Refining a minibinder against a DUF4164 family protein

The starting design was a 65-residue minibinder, two helices joined by a loop, lying along the helices of a DUF4164 family protein from unclassified Acidobacteriota. Its first helix made most of the contacts, largely through nonpolar side chains, and its second added packing and salt bridges. All structures and binding effects described here came from computation, not measurement.

Target sequence: MDESTTPTVEMSLAALSEAVGRASQDLSAVRSTLDLARADIAARNTSLGRDVVREAERAIDHLRRADEALRDVLKDLATRD

Starting binder sequence: MSREKSYREELVERMETILREVIEELRRIQKELKKISDSEPAKKVIIATDIAIYRMKRRIRSLRA

Predicted starting complex, target first:
Amino acid sequence: MDESTTPTVEMSLAALSEAVGRASQDLSAVRSTLDLARADIAARNTSLGRDVVREAERAIDHLRRADEALRDVLKDLATRD
Amino acid sequence: MSREKSYREELVERMETILREVIEELRRIQKELKKISDSEPAKKVIIATDIAIYRMKRRIRSLRA
Repeated sequence: MDESTTPTVEMSLAALSEAVGRASQDLSAVRSTLDLARADIAARNTSLGRDVVREAERAIDHLRRADEALRDVLKDLATRD
Repeated sequence: MSREKSYREELVERMETILREVIEELRRIQKELKKISDSEPAKKVIIATDIAIYRMKRRIRSLRA
């Protein structure tokens, strides 16, 4: 598939796709770990934890939207050739 | 060729913008999680965010190299 002729001149679309995919995987892993922490802290139901849970929920939502944005880039790479 | 450069530059800029926003968010939530030091999942996130930030910064540098 890759008809590459000049591997050192510029980052190929395939290399960009790989970089985006790796970034999405890293982001998904952090989101999952953060969600586990959110749930653990929420289950403790402490006054200190409630503020942290709220901030974690905001962060999870922001990271989810960021991951969606990364997946949109990946989709654009796949459909644009 | 020039169309591909413009397209590629747009995608690189979008990816960099997203990654920088993620880095900032990870730093922000890391500060909050440090307030609850007795949570093992929170400790894991703190470590995971350090690793993720390092990797994302490296990816940003690679995009511009």

Each round made several replacements in the binder and compared the variant with the reference, the best design so far.

Round 1 tried Y7R/E25D/L33A in the first helix. Y7 had touched target L13, D76 and R80, E25 had packed against target A59, H62 and L63, and L33 had made only glancing contacts. The prediction, in summary, was a large setback. R7 hardly reached the target, and the shorter D25 kept only H62, so lost packing was a plausible cause.

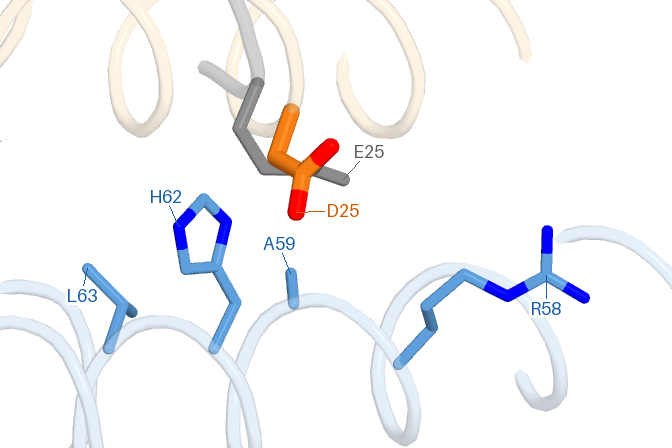
E25D beside target A59, H62 and L63, with the old side chain gray, the new one orange and target residues blue. Each close-up shows one of several predicted models, with close polar atoms joined by dashes; the text goes by what most predictions agree on, which may be fewer bonds.

Round 2 made V12A/R28K/I36E/A48T. V12 had rested on target L16 and the loop's I36 on target I41, L48 and V52, while R28 and A48 touched little. Against the variant, the reference held a large advantage in predicted binding. E36 hydrogen-bonded to the backbone of target G49 but left I41 and V52, suggesting that a charge suited this nonpolar patch poorly.

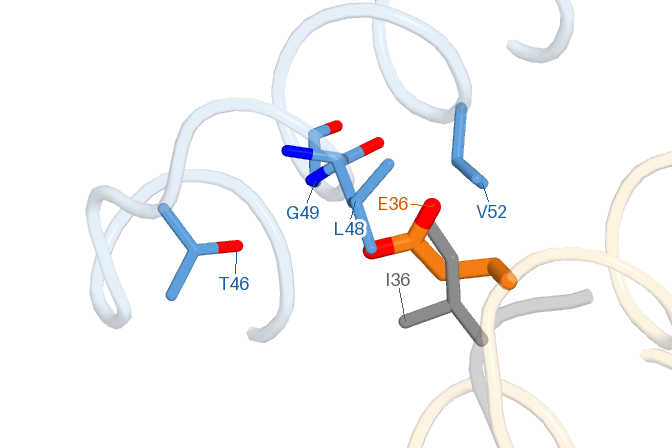
I36E near target L48, G49 and V52, with the old binder laid onto the new pose.

Round 3 tested I18F/S39W/A52T. I18 had sat against target A66, A69 and L70, whereas S39 and A52 only grazed the target. Here, modelled binding suffered badly. No reliable pose emerged, so crowding by the larger side chains was only a guess.

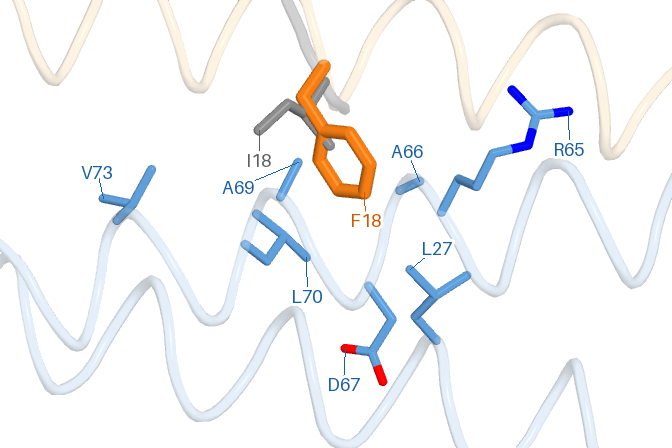
I18F near target A66, A69 and L70, with the variant laid onto the earlier design's pose.

Round 4 introduced V12A/E25R/I36A, at positions facing target L16, H62 and the I41 patch, respectively. Carrying these, the binder was predicted to be greatly impaired. Both alanines lost most of their packing, a likely cost. R25 formed a salt bridge with target E55 but also approached the like charge of target R58.

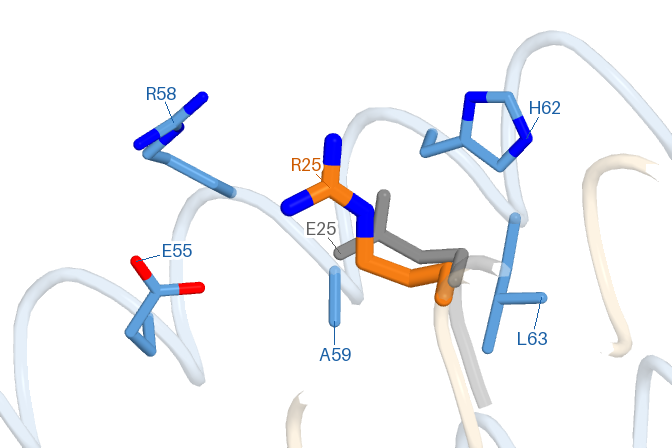
E25R among target E55, R58, A59 and H62.

Round 5 brought M15F/L26I/P41Y. M15 had touched target A19 and V20, L26 target V30 and L63, and P41 target A37 and D40. As a result of the replacements, predicted affinity increased, and the variant became the reference. F15 additionally reached target L16, A23 and L70, and Y41 added target L36. The phenylalanine ring probably filled space between the target's helices, though it was never tested alone.

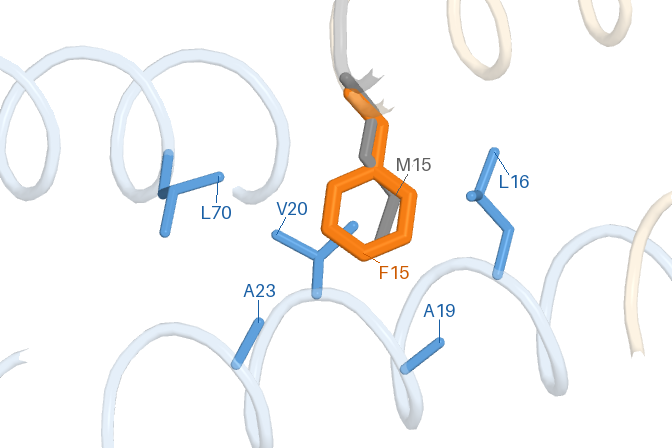
M15F among target L16, A19, V20, A23 and L70.

Round 6 tried E25Q/I29A/I36A/R59Q. E25 had engaged target H62, I29 target L34, E55, A56 and A59, I36 the target's I41 patch, and R59 target D26. The computed verdict was a large setback. Both alanines fell almost out of contact, which probably left neighbouring nonpolar surfaces uncovered.

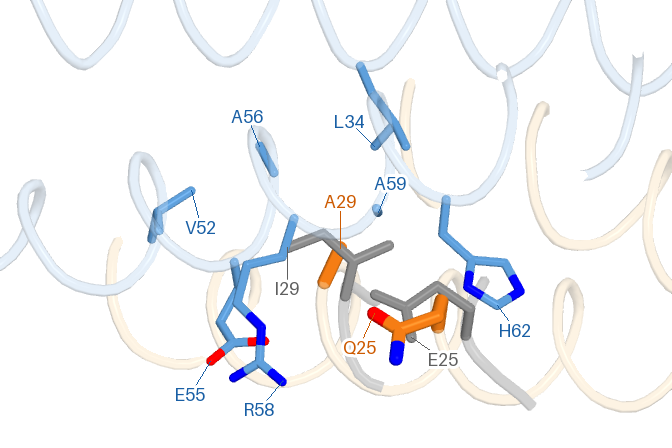
E25Q and I29A near target L34, E55, A59 and H62.

Round 7 made E4F/R8W/A52W. E4 had lacked a steady partner, R8 had touched target V9 and L13, and A52 had brushed target V30. Predicted binding strongly favored the reference over this variant. The complex could not be placed with confidence, leaving no contacts to explain why, although position 52 had also grown in round 3.

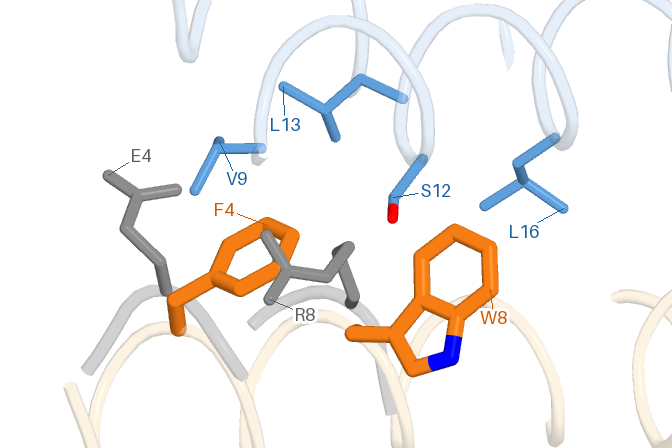
R8W and E4F with target V9, S12, L13 and L16.

Round 8 tested E25A/T49R/R59Y. E25 had hydrogen-bonded to target H62, T49 had lain on target V30, and R59 had met target R22, A23 and D26. With this set, computed binding suffered severely. The hydrogen bond, the V30 contact and the salt bridge from position 59 disappeared, and each loss may have contributed.

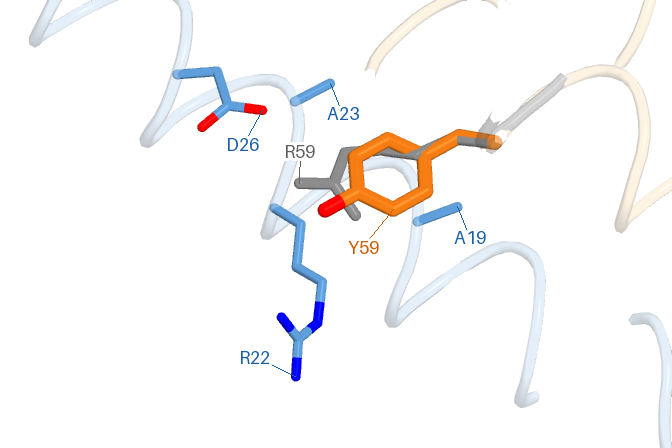
R59Y beside target R22, A23 and D26.

Round 9 introduced E25H/I36F/A42V. E25 had faced target H62 and I36 target I41, L48 and V52, while A42 had no stable contact. Carrying these, the binder was improved in predicted binding and became the reference. H25 kept the hydrogen bond to H62, F36 extended to target R44 and G49, and V42 reached I41. Fuller coverage around the loop was the likely benefit.

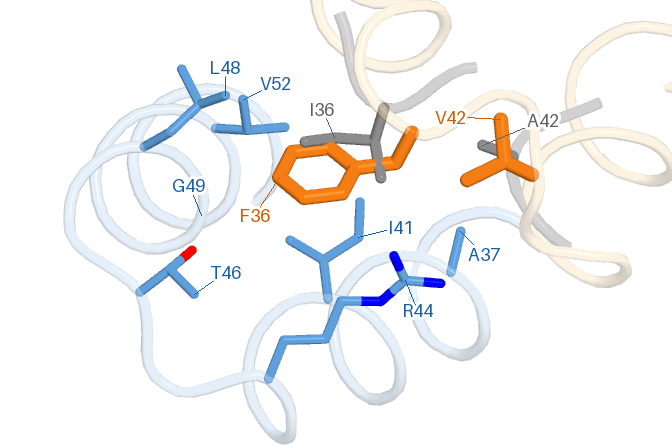
I36F and A42V near target I41, R44, L48 and V52.

Round 10 brought H25E/A48V/R59Q. H25 had touched target A59 and H62, A48 had grazed target T33, and R59 had paired with target D26. After these replacements, predicted affinity held, and the reference stayed. E25 bonded to H62, V48 met target V30, and Q59 moved to target A19. The salt bridge seemed dispensable, or its loss was offset.

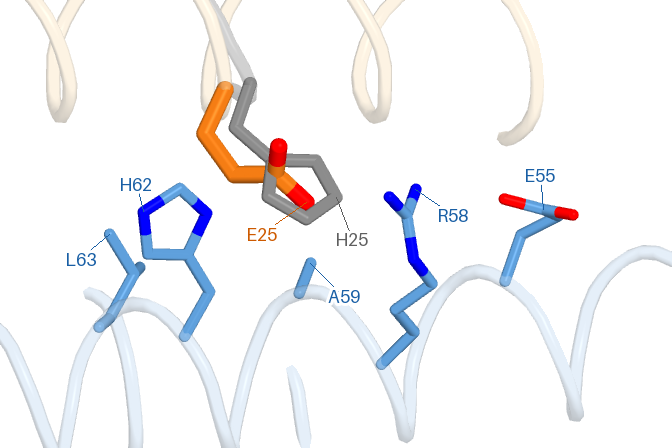
H25E beside target A59, H62 and L63.

Round 11 tried R8H/E9K/F36L. R8 had leaned on target L13, E9 had no regular partner, and F36 had covered the target's I41 patch. Overall, the change was predicted to be neutral and was not kept. L36 still met target I41, L48 and V52, so a large aliphatic side chain apparently sufficed.

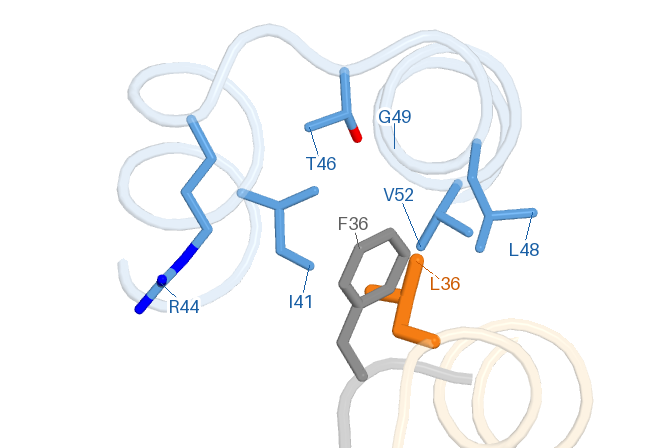
F36L among target I41, L48 and V52.

Round 12 made Y7Q/E9Y/V12I/S39G. Y7 had contacted target D76 and R80, V12 target L16, and S39 target D40, with E9 free. Variant and reference roughly tied in modelled binding, so the reference remained. Q7 hydrogen-bonded to R80 and I12 stayed on L16, perhaps preserving enough despite the lost D40 bond.

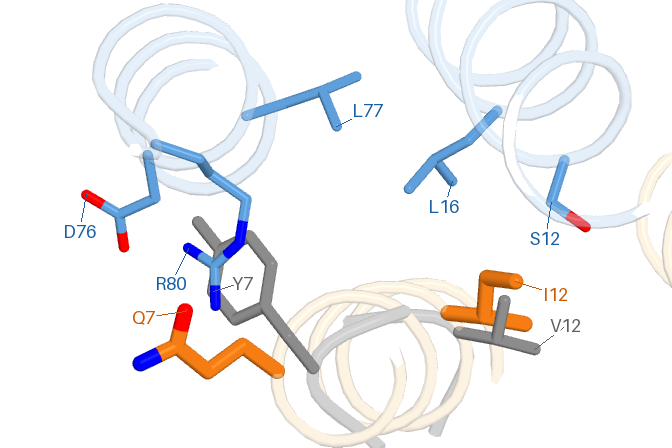
Y7Q and V12I with target L16, D76 and R80.

Round 13 tested E32F/F36T/L63E. E32 had touched target V52, F36 the target's I41 patch, and binder L63 target A15 and L16. Here, predicted binding suffered greatly. F32 added target E55, but T36 kept only target L48 and E63 had no lasting contact. Both polar replacements probably sacrificed useful packing.

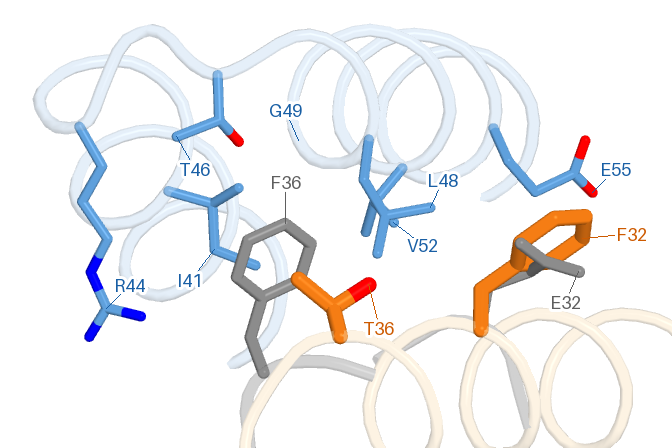
F36T and E32F near target I41, L48, V52 and E55.

Round 14 introduced H25Y/R59Q/I60V. H25 had bonded to target H62 and R59 to target D26, while I60 lacked a partner. With these, the binder was much impaired in computed binding. Y25 lost both the hydrogen bond and target A59. Since R59Q had been tolerated in round 10, suspicion fell on the tyrosine, though I60V might have disturbed the binder itself.

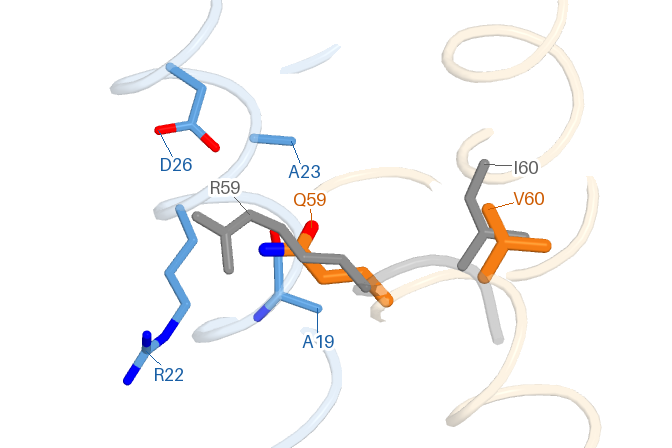
R59Q and I60V with target A19, R22, A23 and D26.

Round 15 brought H25E/Y41F/T49S/R59Q. H25 had met target H62, Y41 target L36, A37 and D40, T49 target V30, and R59 target D26. Expected affinity held, leaving the reference in place. E25, F41 and S49 preserved those contacts, suggesting that the tyrosine hydroxyl and threonine methyl mattered little.

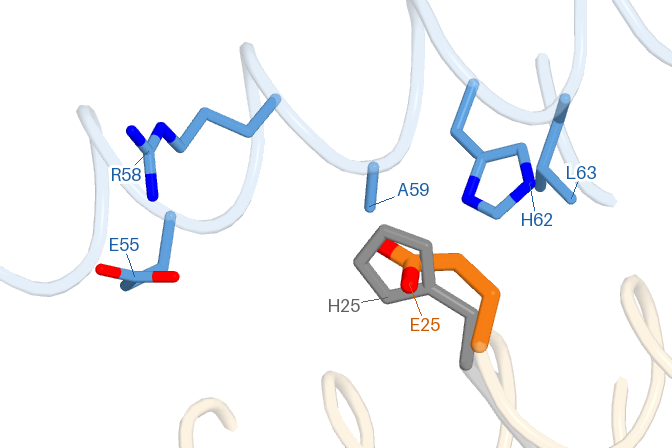
H25E near target R58, A59, H62 and L63.

Round 16 tried E4D/Y7W/R14L/V22I. E4 had been free, Y7 had touched target R80, R14 had formed a salt bridge with target D76, and V22 had met target H62 and L63. The prediction amounted to a large setback. The salt bridge vanished, and I22 gained target L27 and A66 while binder I18, L19 and I26 lost contacts, hinting that its bulk displaced its neighbours.

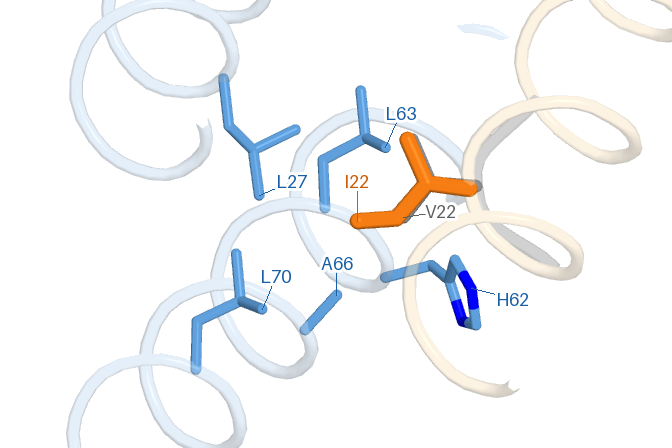
V22I among target L27, H62, L63 and A66.

Round 17 made Y7K/A48T/T49S/L63A. Y7 had contacted target D76 and R80, A48 had skimmed target T33, T49 had touched target V30, and binder L63 target A15 and L16. In predicted binding the advantage went to the variant, which became the reference. T48 settled against target A29 and T33 and S49 kept V30, while K7 and A63 largely withdrew. T48 may have helped, but the contacts did not fully explain the gain.

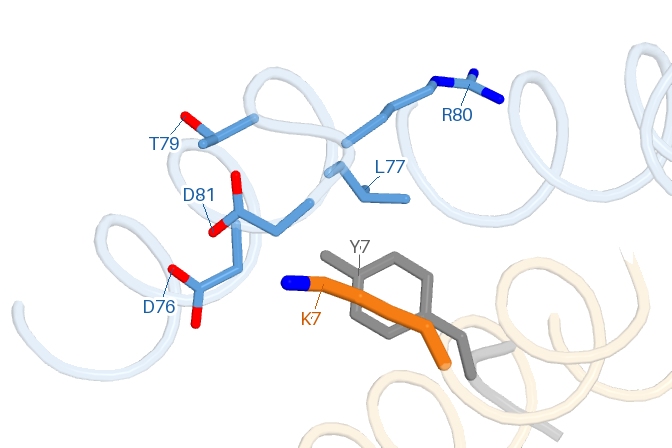
Y7K near target D76, T79 and R80.

Round 18 tested D38Y/Y41P/M56L/R59N. D38 had paired with target R44, Y41 had covered target L36, A37 and D40, and M56 and R59 had both met target D26. Modelled binding was essentially unaffected, and the reference stayed. L56 added target A23 and N59 hydrogen-bonded to target A19 and R22, possibly offsetting the lost salt bridges and L36 contact.

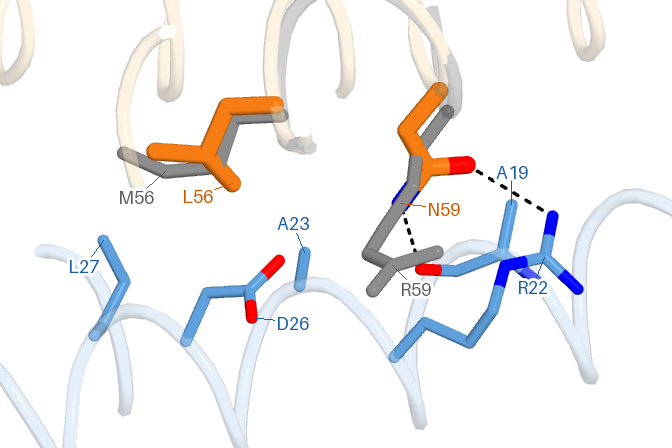
R59N and M56L beside target A19, R22, A23 and D26.

Round 19 introduced R8I/L11K/I29M/E32S. R8 had touched target S12 and L13, L11 target V73, D76 and L77, I29 target E55, A56 and A59, and E32 target V52. Carrying these, the binder was about unchanged in predicted binding and was not adopted. Most packing survived, and K11 took over the D76 salt bridge from binder R14, probably an even exchange.

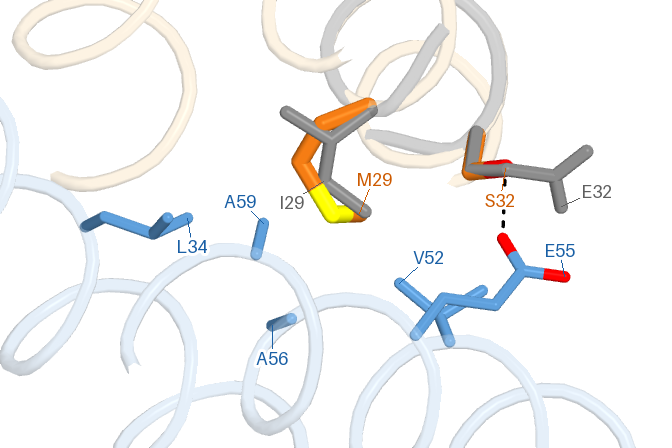
I29M and E32S near target L34, V52, E55 and A59.

The best design was that of round 17, which combined its replacements with those of rounds 5 and 9 and was predicted to bind far better than the start.

Final binder sequence: MSREKSKREELVERFETILREVIEHIRRIQKELKKFSDSEYVKKVIITSDIAIYRMKRRIRSARA

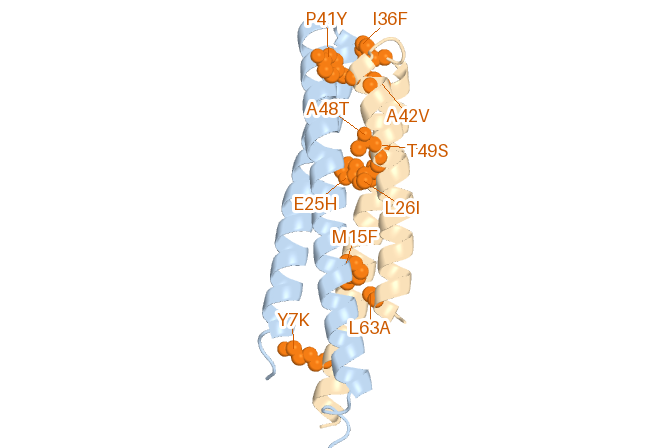
The final complex, with the target pale blue, the binder pale orange and side chains that differ from the start as orange spheres.

Against this target, the predictions favored a continuous nonpolar stripe on the binder's first helix, built on F15, I18, V22, I26 and isoleucine or methionine at 29. They also favored phenylalanine or leucine at loop position 36, with V42 nearby, histidine or glutamate at 25 to hydrogen-bond with target H62, and a positive side chain near target D76. On the second helix, modest side chains suited 48 and 49, while 41 and 59 tolerated some variety.

The predictions disfavored designs with small or polar residues at 36, alanine at 29, the other residues tried at 25, arginine at 49, glutamate at 63, or added bulk at 18, 22 and 52. Because replacements always came in groups, each of these preferences remained an inference.